# Mutations at the interface of an antibody Fv with TnpV

The target was the TnpV protein from Micrococcaceae, possibly a single domain of it. Its binding site comprised helical surfaces bearing aromatic and aliphatic side chains, together with a long loop rich in acidic residues.

Target sequence: MNKYGRQAQEAWKAASPARYSQIQDPEEFFTKLGEEAQEQVDELLLKIAGPDPQGESYLEKVGRLNAAKNQAEEIVRYDLLSPPETEDEEDEYENPTIKEHLEFMAEMQRLREQL

Starting Fv: VH: QVQLVQSGAEVKKPGSSVKVSCKASGYTYTVDYIHWVRQAPGQGLEWIGVIYTLNGIAAYNQKFKGRATITADKSTSTAYMELSSLRSEDTAVYYCARQGVLFFTKRKSRLVWGQGTLVTVSS VL: QIQLTQSPSSLSASVGDRVTITCSASSSINYVYWYQQKPGKAPKAWIYKTSNLASGVPSRFSGSGSGTDYTLTISSLQPEDFATYYCQQRSYAPWTFGGGTKVEIK

Backbone model:
């Protein structure tokens, strides 16, 4: 079980003991969830970081990749690793795609750079 | 149940500032966009700006650039919008609205509106 | 930024009428979002991503369109439908709203 699986297991025990107790094989459940989380963090990290900027130094690249990883992990921790807050309501809105999220972040950056 | 609770109505003099709060109830701000929108009496909706709560970066409609400041405090799950150099045309109901960032789950990710805060600017 | 022009700005209609509201964007957008607002209340999400009804919205409402031209249609107007309707785009920052269409009883 990787660190994401352990994080999820602890979050479920603390926040949703009743749902946790209904899991037939917790070791298998959180091992698979942790592996899913690792895949999603790796994919998000690459998309958030994007291509290397021209003229980037080694230390600048390390900083950018660490920031991208931190964002990816926070998204995955909140979205995938947290127990459901409710199970009985359908969402009125479709969630944004990763592409839509990144496009909106780019639009925010344009507004910040605009006079 | 998830909801946004805003601070109470305010009466302000021209040239002063107002700071409206927007507190999450039923969850904590972690990875959200918090938008601010206003509506003058008898008028339509006008977008002021947004903050991404994960990193605290805000962006503004150019109309409000230099007067509006949007911040968020993750430890209290509260966002703030401050508007300076108030004028009578700033009289409006100010709303906050939450847009979640969820990709992998069918959790409740909907645009949730605060109840609104009336700001009246008069001499 | 994207300007949204709603037409008409107001209309007067009878219960049972078919009502159509248009929203025209100044350049191509991906989707329109519709809100219903009654006096003294926050806007309510009504239609998302052009054609999907929000939870609890009656099936007499529909949305359609693409590119720059979008519509909200009420097939048979009911007393509870008298409100102001706003369109919104989220394709580009800043978010922009249409000027609203007030639907009144005739």
């Amino acid at each position: 079980m990787n660190k994401y699986g352990r994080q999820a297991q602890e979050a479920w025990k603390a926040a949703s003991p009743a749902r946790y107790s209904q899991i037939q094989d917790p070791e298998e459940f959180f091992t698979k969830l942790g592996e899913e989380a690792q895949e999603q963090v790796d994919e998000l990290l690459l998309k958030i970081a994007g291509p290397d900027p021209q003229g980037e130094s080694y230390l600048e690249k390390v900083g950018r990749l660490n920031a991208a990883k931190n964002q990816a992990e926070e998204i995955v921790r909140y979205d995938l690793l947290s127990p459901p807050e409710t199970e009985d309501e359908e969402d009125e809105y479709e969630n944004p795609t990763i592409k839509e999220h990144l496009e909106f972040m780019a639009e925010m950056q344009r507004l910040r750079e605009q006079l | 149940q998830v909801q946004l609770v805003q601070s109470g109505a305010e009466v302000k003099k021209p040239g002063s500032s107002v700071k409206v709060s927007c507190k999450a109830s039923g969850y904590t701000y972690t990875v959200d966009y918090i938008h601010w929108v206003r509506q003058a009496p008898g008028q339509g909706l006008e977008w002021i700006g947004v903050i991404y709560t994960l990193n605290g970066i805000a962006a503004y409609n150019q109309k409000f650039k230099g007067r509006a400041t949007i911040t968020a405090d993750k430890s209290t799950s509260t966002a703030y919008m401050e508007l300076s150099s108030l004028r009578s045309e700033d009289t409006a109901v100010y709303y906050c609205a939450r847009q979640g960032v969820l990709f992998f789950t069918k959790r409740k990710s909907r645009l949730v509106w605060g109840q609104g805060t009336l700001v009246t600017v008069s001499s | 930024q994207i300007q949204l022009t709603q037409s008409p700005s107001s209309l007067s209609a009878s219960v049972g009428d078919r009502v159509t509201i248009t929203c025209s964007a100044s350049s191509s957008i991906n989707y329109v979002y519709w809100y219903q607002q009654k006096p003294g209340k926050a806007p309510k999400a009504w239609i998302y991503k052009t054609s999907n009804l929000a939870s609890g919205v009656p099936s007499r409402f529909s949305g359609s369109g693409s590119g720059t031209d979008y519509t909200l249609t009420i097939s048979s107007l009911q007393p509870e439908d008298f409100a102001t309707y706003y369109c919104q785009q989220r394709s580009y920052a800043p978010w922009t709203f249409g000027g609203g269409t007030k639907v009144e009883i005739k």

All structures and binding outcomes described here were computed predictions, with no experimental measurement behind them. Binder residues carry the prefix H: (heavy chain) or L: (light chain), and target residues carry none. Numbering is sequential along each chain and follows no antibody scheme. In each trial, a script mutated the incumbent, the best design up to that point.

## The light-chain edge and the heavy-chain loops

In trial 1, the modeled complex suggested that L:p.Tyr33Arg loosened binding relative to the starting design, which remained the incumbent. This CDR-L1 tyrosine had no persistent target contact, whereas arginine lay against Tyr93 and formed a salt bridge with Glu94. Losses elsewhere, including H:Tyr33 packing with His101 and H:Phe104 packing with Leu80, may have outweighed that gain.

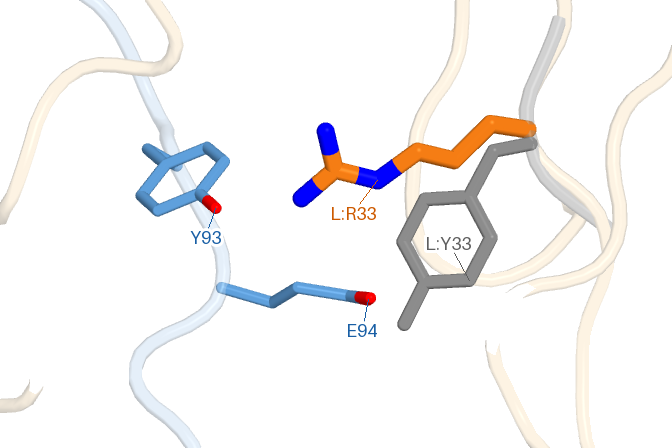
L:p.Tyr33Arg is shown with the old side chain in gray, the new one in orange, and target Tyr93 and Glu94 in blue. These views use one predicted model apiece and draw its polar contacts as dashes; the text counts only contacts that most of the models share.

After H:p.Thr30Ile and H:p.Leu54Tyr in trial 2, the Fv was predicted to bind far more loosely than the incumbent. H:Thr30 in CDR-H1 had rested on Tyr78, and H:Leu54 in CDR-H2 on Gln71 and Glu74. The variant could not be placed reliably. Larger side chains may have crowded this helix, although neither mutation was tested alone.

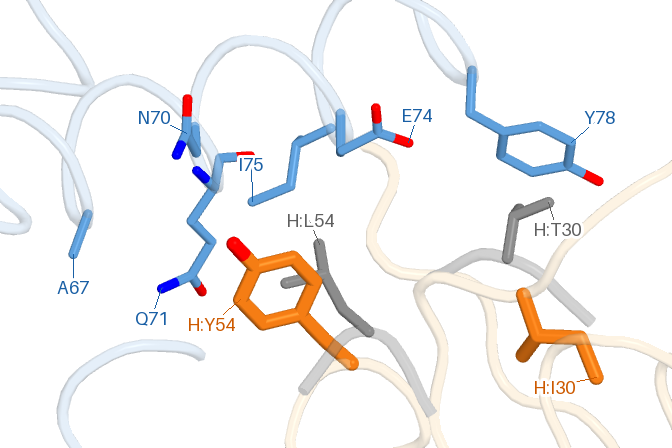
H:p.Thr30Ile and H:p.Leu54Tyr are shown near target Gln71, Glu74, Ile75 and Tyr78.

Following H:p.Gly100Asp in trial 3, the computed complex was far less stable. The CDR-H3 glycine had only grazed Pro96, and no dependable binding geometry emerged for aspartate. A negative charge near the acidic loop was a plausible cause.

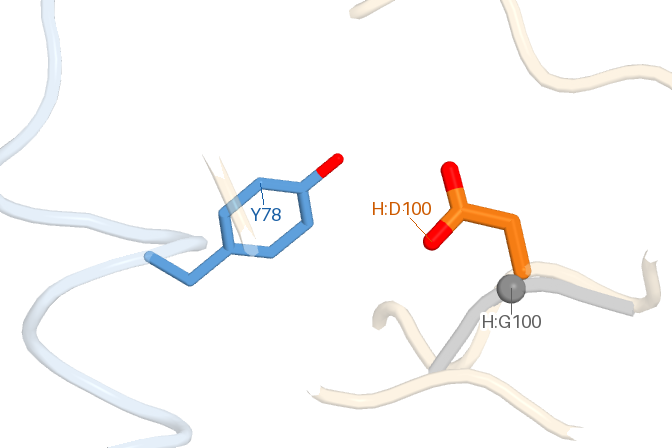
H:p.Gly100Asp is overlaid on the incumbent's pose beside target Tyr78.

Next to the incumbent, the trial 4 variant carrying H:p.Val31Leu and H:p.Tyr52Asp was predicted to bind far worse. H:Val31 in CDR-H1 had contacted Glu74 and Ile75, while H:Tyr52 in CDR-H2 had hydrogen-bonded to Gln71 and packed against it, His101 and Met105. The new contacts were uncertain, but aspartate probably could not replace the ring's broad packing surface.

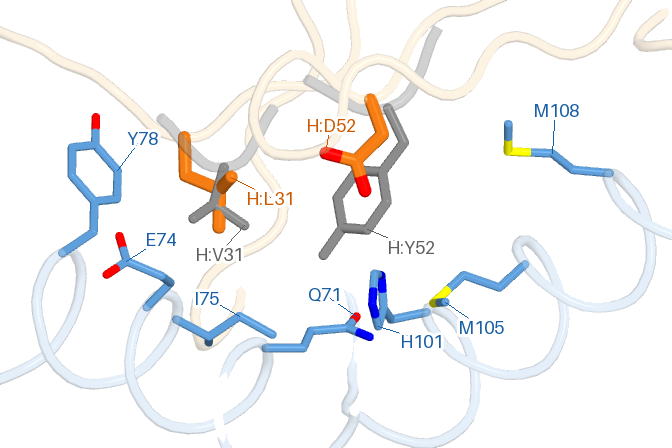
H:p.Val31Leu and H:p.Tyr52Asp are overlaid on the incumbent's pose near target Gln71, Glu74, Ile75, His101 and Met105.

Modeling in trial 5 suggested that H:p.Tyr33Lys with L:p.Tyr92His greatly loosened binding. H:Tyr33 in CDR-H1 had hydrogen-bonded to His101 and nestled among His101, Phe104 and Met108, whereas L:Tyr92 in CDR-L3 had merely brushed Glu107. The variant had no credible placement. The earlier contacts made the heavy-chain mutation the likelier cause, but this trial could not separate the two.

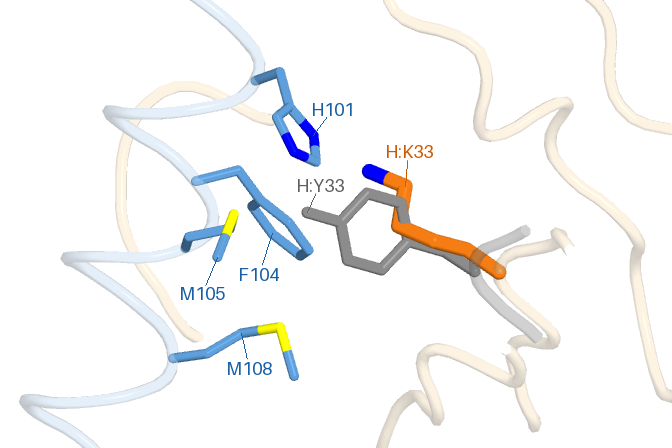
H:p.Tyr33Lys is shown with target His101, Phe104, Met105 and Met108.

After H:p.Ile57Asn and H:p.Thr105Arg in trial 6, binding was expected to be much looser. H:Ile57 in CDR-H2 had leaned on Arg112, and the backbone of H:Thr105 in CDR-H3 had hydrogen-bonded to Asp79. A bulky arginine might have disturbed that backbone arrangement, but without a trustworthy complex the cause remained open.

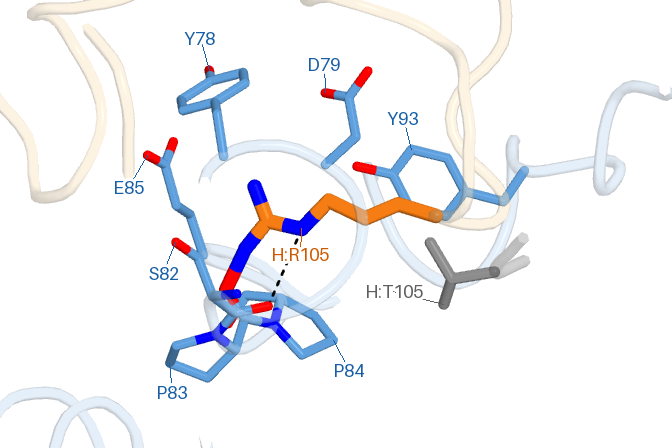
H:p.Thr105Arg is shown near target Tyr78, Asp79, Ser82 and Glu85.

Following H:p.Val31Leu and H:p.Leu102Gly in trial 7, the modeled complex was much less stable. H:Val31 had sat against Glu74 and Ile75, and H:Leu102 in CDR-H3 against Tyr78 and Asp79. The variant's orientation was unresolved. Glycine removes side-chain packing and frees the backbone, which may have unsettled CDR-H3, although the larger residue at H:31 could also have contributed.

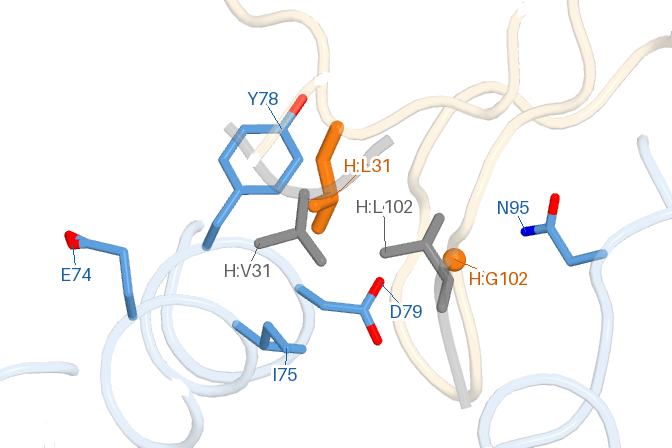
H:p.Val31Leu and H:p.Leu102Gly are shown with target Glu74, Ile75, Tyr78 and Asp79.

Compared with the incumbent, the H:p.Gly100Arg variant of trial 8 was predicted to bind better, and it became the new incumbent. Where glycine had grazed Pro96, arginine made glancing contact with Tyr78, Glu85, Asn95 and Pro96. H:Val31 gained packing with Tyr78 and H:Leu102 with Asn95, while H:Arg98 and H:Arg107 lost hydrogen bonds to Tyr78. Taken with the aspartate result, this suggested a preference for positive charge beside the acidic loop, even without a salt bridge.

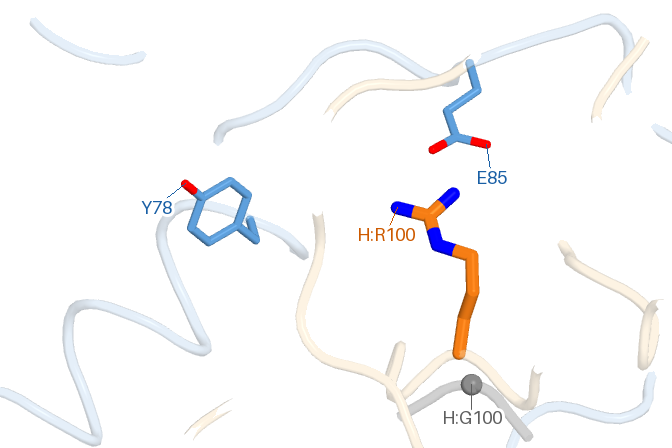
H:p.Gly100Arg is shown beside target Tyr78 and Glu85.

## CDR-H1 and the contacts along the acidic loop

In trial 9, the modeled complex suggested that H:p.Gly26Lys left binding essentially unchanged, and the mutation was not kept. Neither residue made lasting target contact from this CDR-H1 position. A backbone hydrogen bond from H:Leu111 to Glu94 disappeared without evident cost. The added charge presumably lay too far from the target to help.

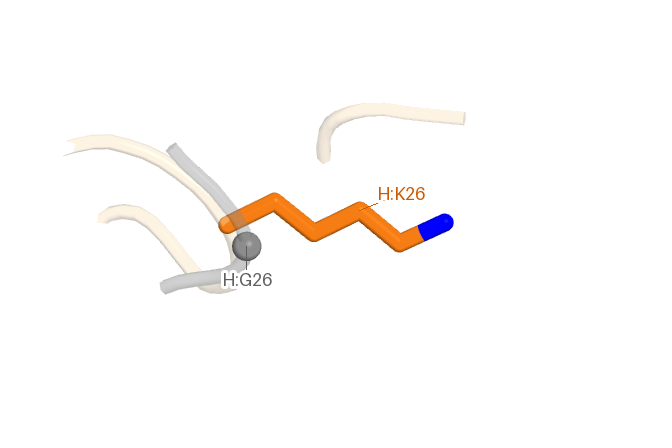
H:p.Gly26Lys is shown with no target residue close enough to be drawn.

After H:p.Tyr33Arg in trial 10, the Fv was predicted to bind far more loosely. Arginine preserved the hydrogen bond to His101 and the contact with Phe104, but lost the tyrosine's packing against His101, Met105 and Met108. H:His35 also parted from Phe104, and H:Trp47 from target Leu111. Hydrogen bonding thus appeared insufficient on this largely nonpolar helical face.

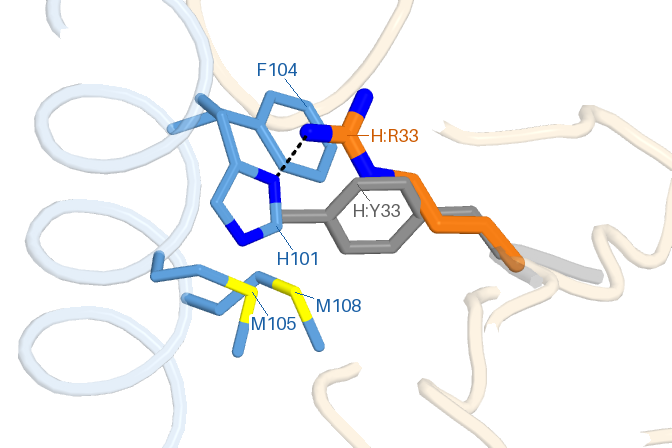
H:p.Tyr33Arg is shown with target His101, Phe104, Met105 and Met108.

Following H:p.Arg100Asp and H:p.Arg107Lys in trial 11, the computed complex was far less stable. In CDR-H3, H:Arg100 had skimmed Tyr78 and the acidic loop, and H:Arg107 had lain along Pro84 and Asp88. No reliable contacts could be assigned to the variant. Repulsion of the aspartate would agree with trial 3, although the lysine's share was unknown.

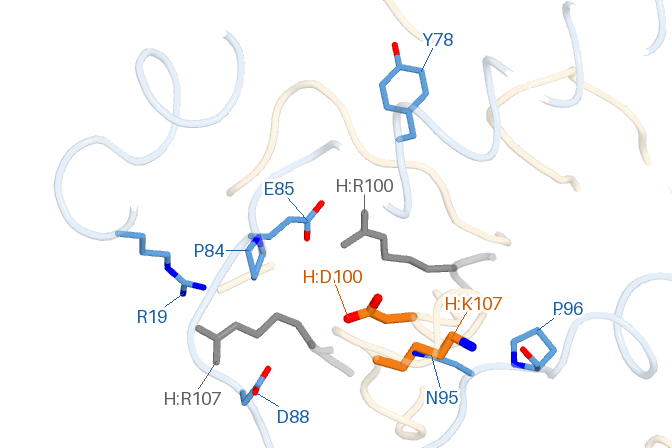
H:p.Arg100Asp and H:p.Arg107Lys are overlaid on the incumbent's pose near target Tyr78, Pro84, Glu85 and Asp88.

Next to the incumbent, the trial 12 variant with H:p.Ile57Thr and H:p.Leu102Arg was predicted to bind better, and both mutations were carried forward. Threonine maintained the isoleucine's contact with Arg112. Arginine retained the leucine's packing against Asp79 and Asn95 and added a salt bridge to Asp88. An aliphatic stem with a charged tip plausibly suited this position, but its contribution was not isolated.

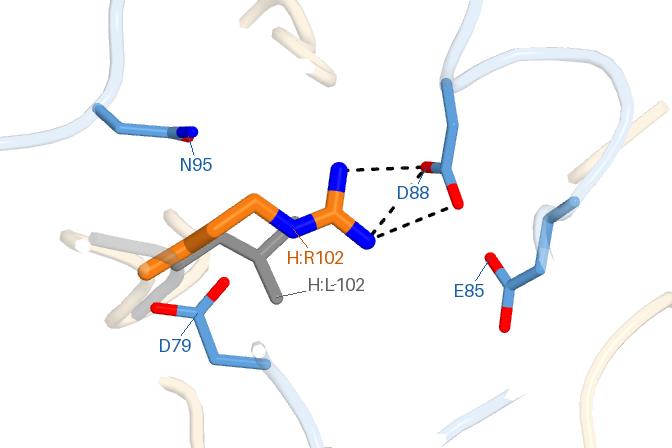
H:p.Leu102Arg is shown with target Asp79, Glu85, Asp88 and Asn95.

## The helical faces, CDR-H3 and the adjoining light chain

Modeling in trial 13 suggested that H:p.Val31Lys with L:p.Tyr48Glu greatly loosened binding. H:Val31 had contacted Glu74 and Ile75, while framework residue L:Tyr48 had covered Glu92, Tyr93 and Glu94 and hydrogen-bonded to the Tyr93 backbone. The variant found no convincing orientation. Either a glutamate among acidic residues or a lysine against Ile75 could have been responsible.

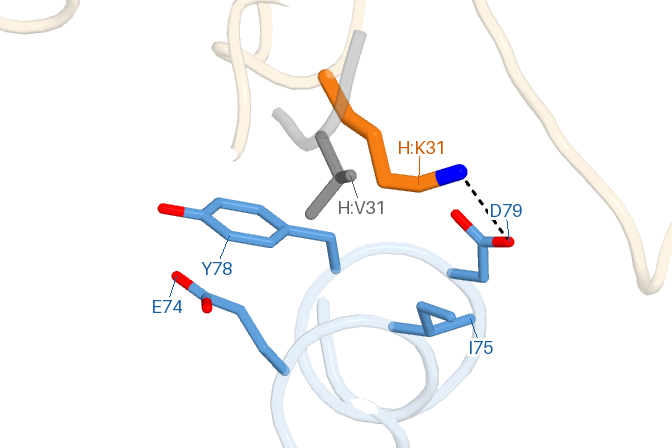
H:p.Val31Lys is shown with target Glu74, Ile75, Tyr78 and Asp79.

After H:p.Tyr33Phe and H:p.Leu111Val in trial 14, binding was expected to be far looser. H:Tyr33 had combined helix packing with a hydrogen bond to His101, whereas H:Leu111 in CDR-H3 had scarcely reached Glu94. The new geometry was uncertain. Phenylalanine lacks the hydroxyl needed for that bond, but valine might also have altered the base of CDR-H3.

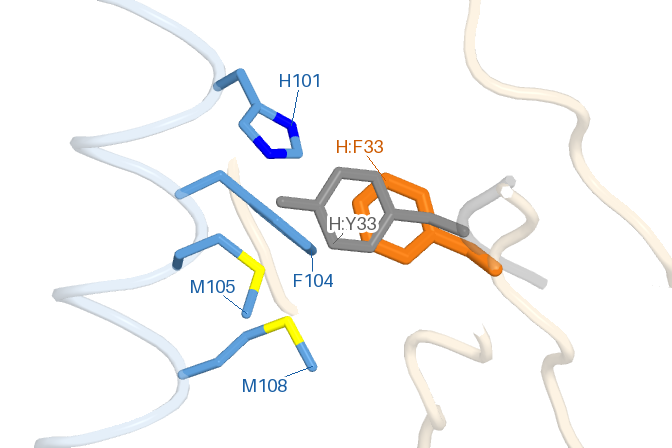
H:p.Tyr33Phe is shown with target His101, Phe104, Met105 and Met108.

Following H:p.Ser109Arg and L:p.Arg90Lys in trial 15, the modeled complex was less stable. In CDR-H3, the serine's hydrogen bond to Asn95 gave way to packing and a salt bridge with Asp88. In CDR-L3, the salt bridge to Glu94 was lost, and lysine only brushed Tyr93. H:Phe104 also lost contact with Ile98, although H:Lys108 and L:Trp95 gained packing. The gains apparently did not repay the losses.

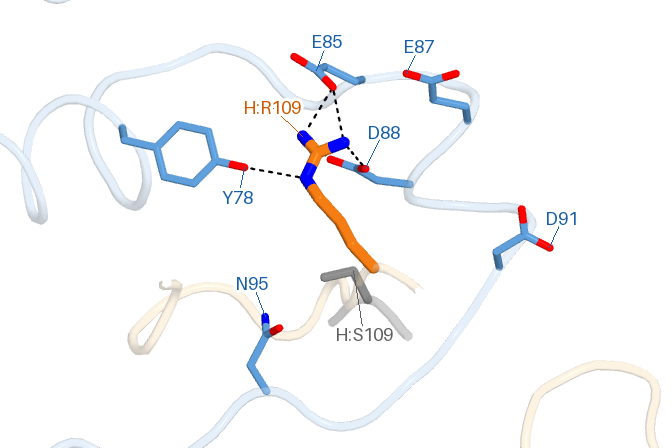
H:p.Ser109Arg is shown near target Glu85, Asp88, Asp91 and Asn95.

Compared with the incumbent, the H:p.Tyr33Lys variant of trial 16 was predicted to bind far worse. The tyrosine had engaged His101, Phe104 and Met108, and with lysine no dependable complex emerged. Here the mutation stood alone, supporting the inference from trial 10 that a flexible cation was a poor substitute for this ring.

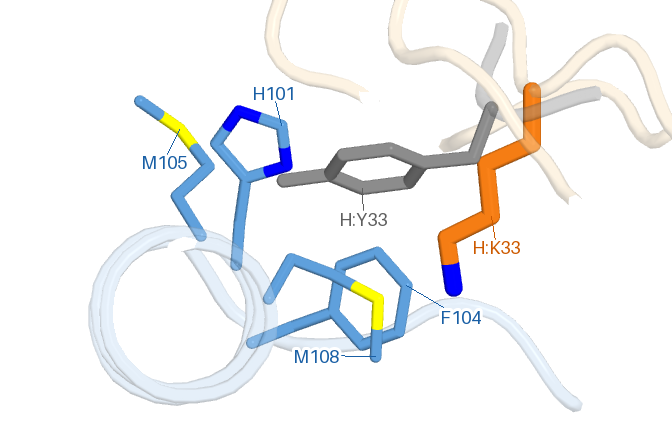
H:p.Tyr33Lys is shown beside target His101, Phe104, Met105 and Met108.

In trial 17, the modeled complex suggested that H:p.Ile34Ala with H:p.Val101Ile tightened binding, and both mutations were kept. Position H:34 in CDR-H1 had no stable target contact before or after. In CDR-H3, valine had packed against Ile75 and His101, whereas isoleucine only grazed Tyr78, Asp79 and His101. Elsewhere, H:Leu54 gained contact with Ile75, H:Lys65 shifted to Leu115, and H:Tyr33 lost contact with Met108. These changes did not clearly explain the improvement.

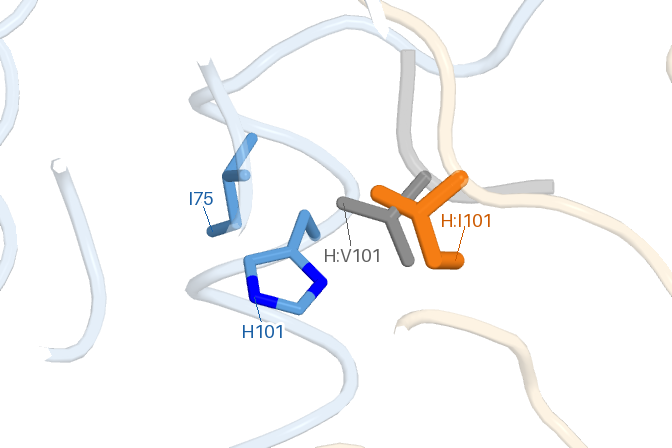
H:p.Val101Ile is shown with target Ile75 and His101.

## The interface as a whole

The best design was that of trial 17, carrying H:p.Ile34Ala, H:p.Ile57Thr, H:p.Gly100Arg, H:p.Val101Ile and H:p.Leu102Arg. It was predicted to bind far better than the starting Fv, and its interface was modeled with confidence.

Final Fv: VH: QVQLVQSGAEVKKPGSSVKVSCKASGYTYTVDYAHWVRQAPGQGLEWIGVIYTLNGTAAYNQKFKGRATITADKSTSTAYMELSSLRSEDTAVYYCARQRIRFFTKRKSRLVWGQGTLVTVSS VL: QIQLTQSPSSLSASVGDRVTITCSASSSINYVYWYQQKPGKAPKAWIYKTSNLASGVPSRFSGSGSGTDYTLTISSLQPEDFATYYCQQRSYAPWTFGGGTKVEIK

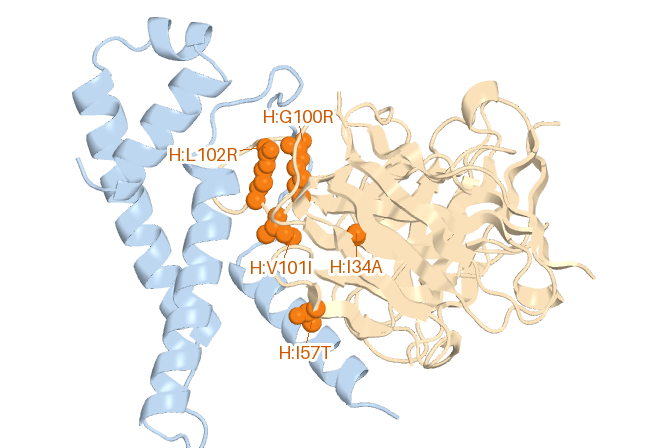
The whole final complex is shown with the target in pale blue, the binder in pale orange, and side chains that differ from the start as orange spheres.

On the helices, the predictions favored keeping aromatic and compact nonpolar side chains. The evidence was strongest for H:Tyr33, which offered a ring to Phe104 and a hydrogen bond to His101. H:Tyr52, H:Val31 and H:Leu54 extended this surface, although they were mutated only in pairs of changes. H:Phe103 and H:Phe104, never varied, packed against residues including Ile75, Ile98, Leu44 and Leu80, while their backbones bonded to Asp79.

Along the acidic loop, the predictions favored positive charge at particular positions. In the final model, H:Arg100 formed salt bridges with Glu85 and Asp88, and H:Arg102 with Asp88, while H:Arg107, H:Ser109 and L:Tyr48 held adjoining parts of the loop.

The predictions disfavored aspartate at H:100, lysine or arginine at H:33, and variants that gained a salt bridge while giving up established packing. The preferred binder placed arginines beside the acidic loop while preserving its aromatic contacts with the helices.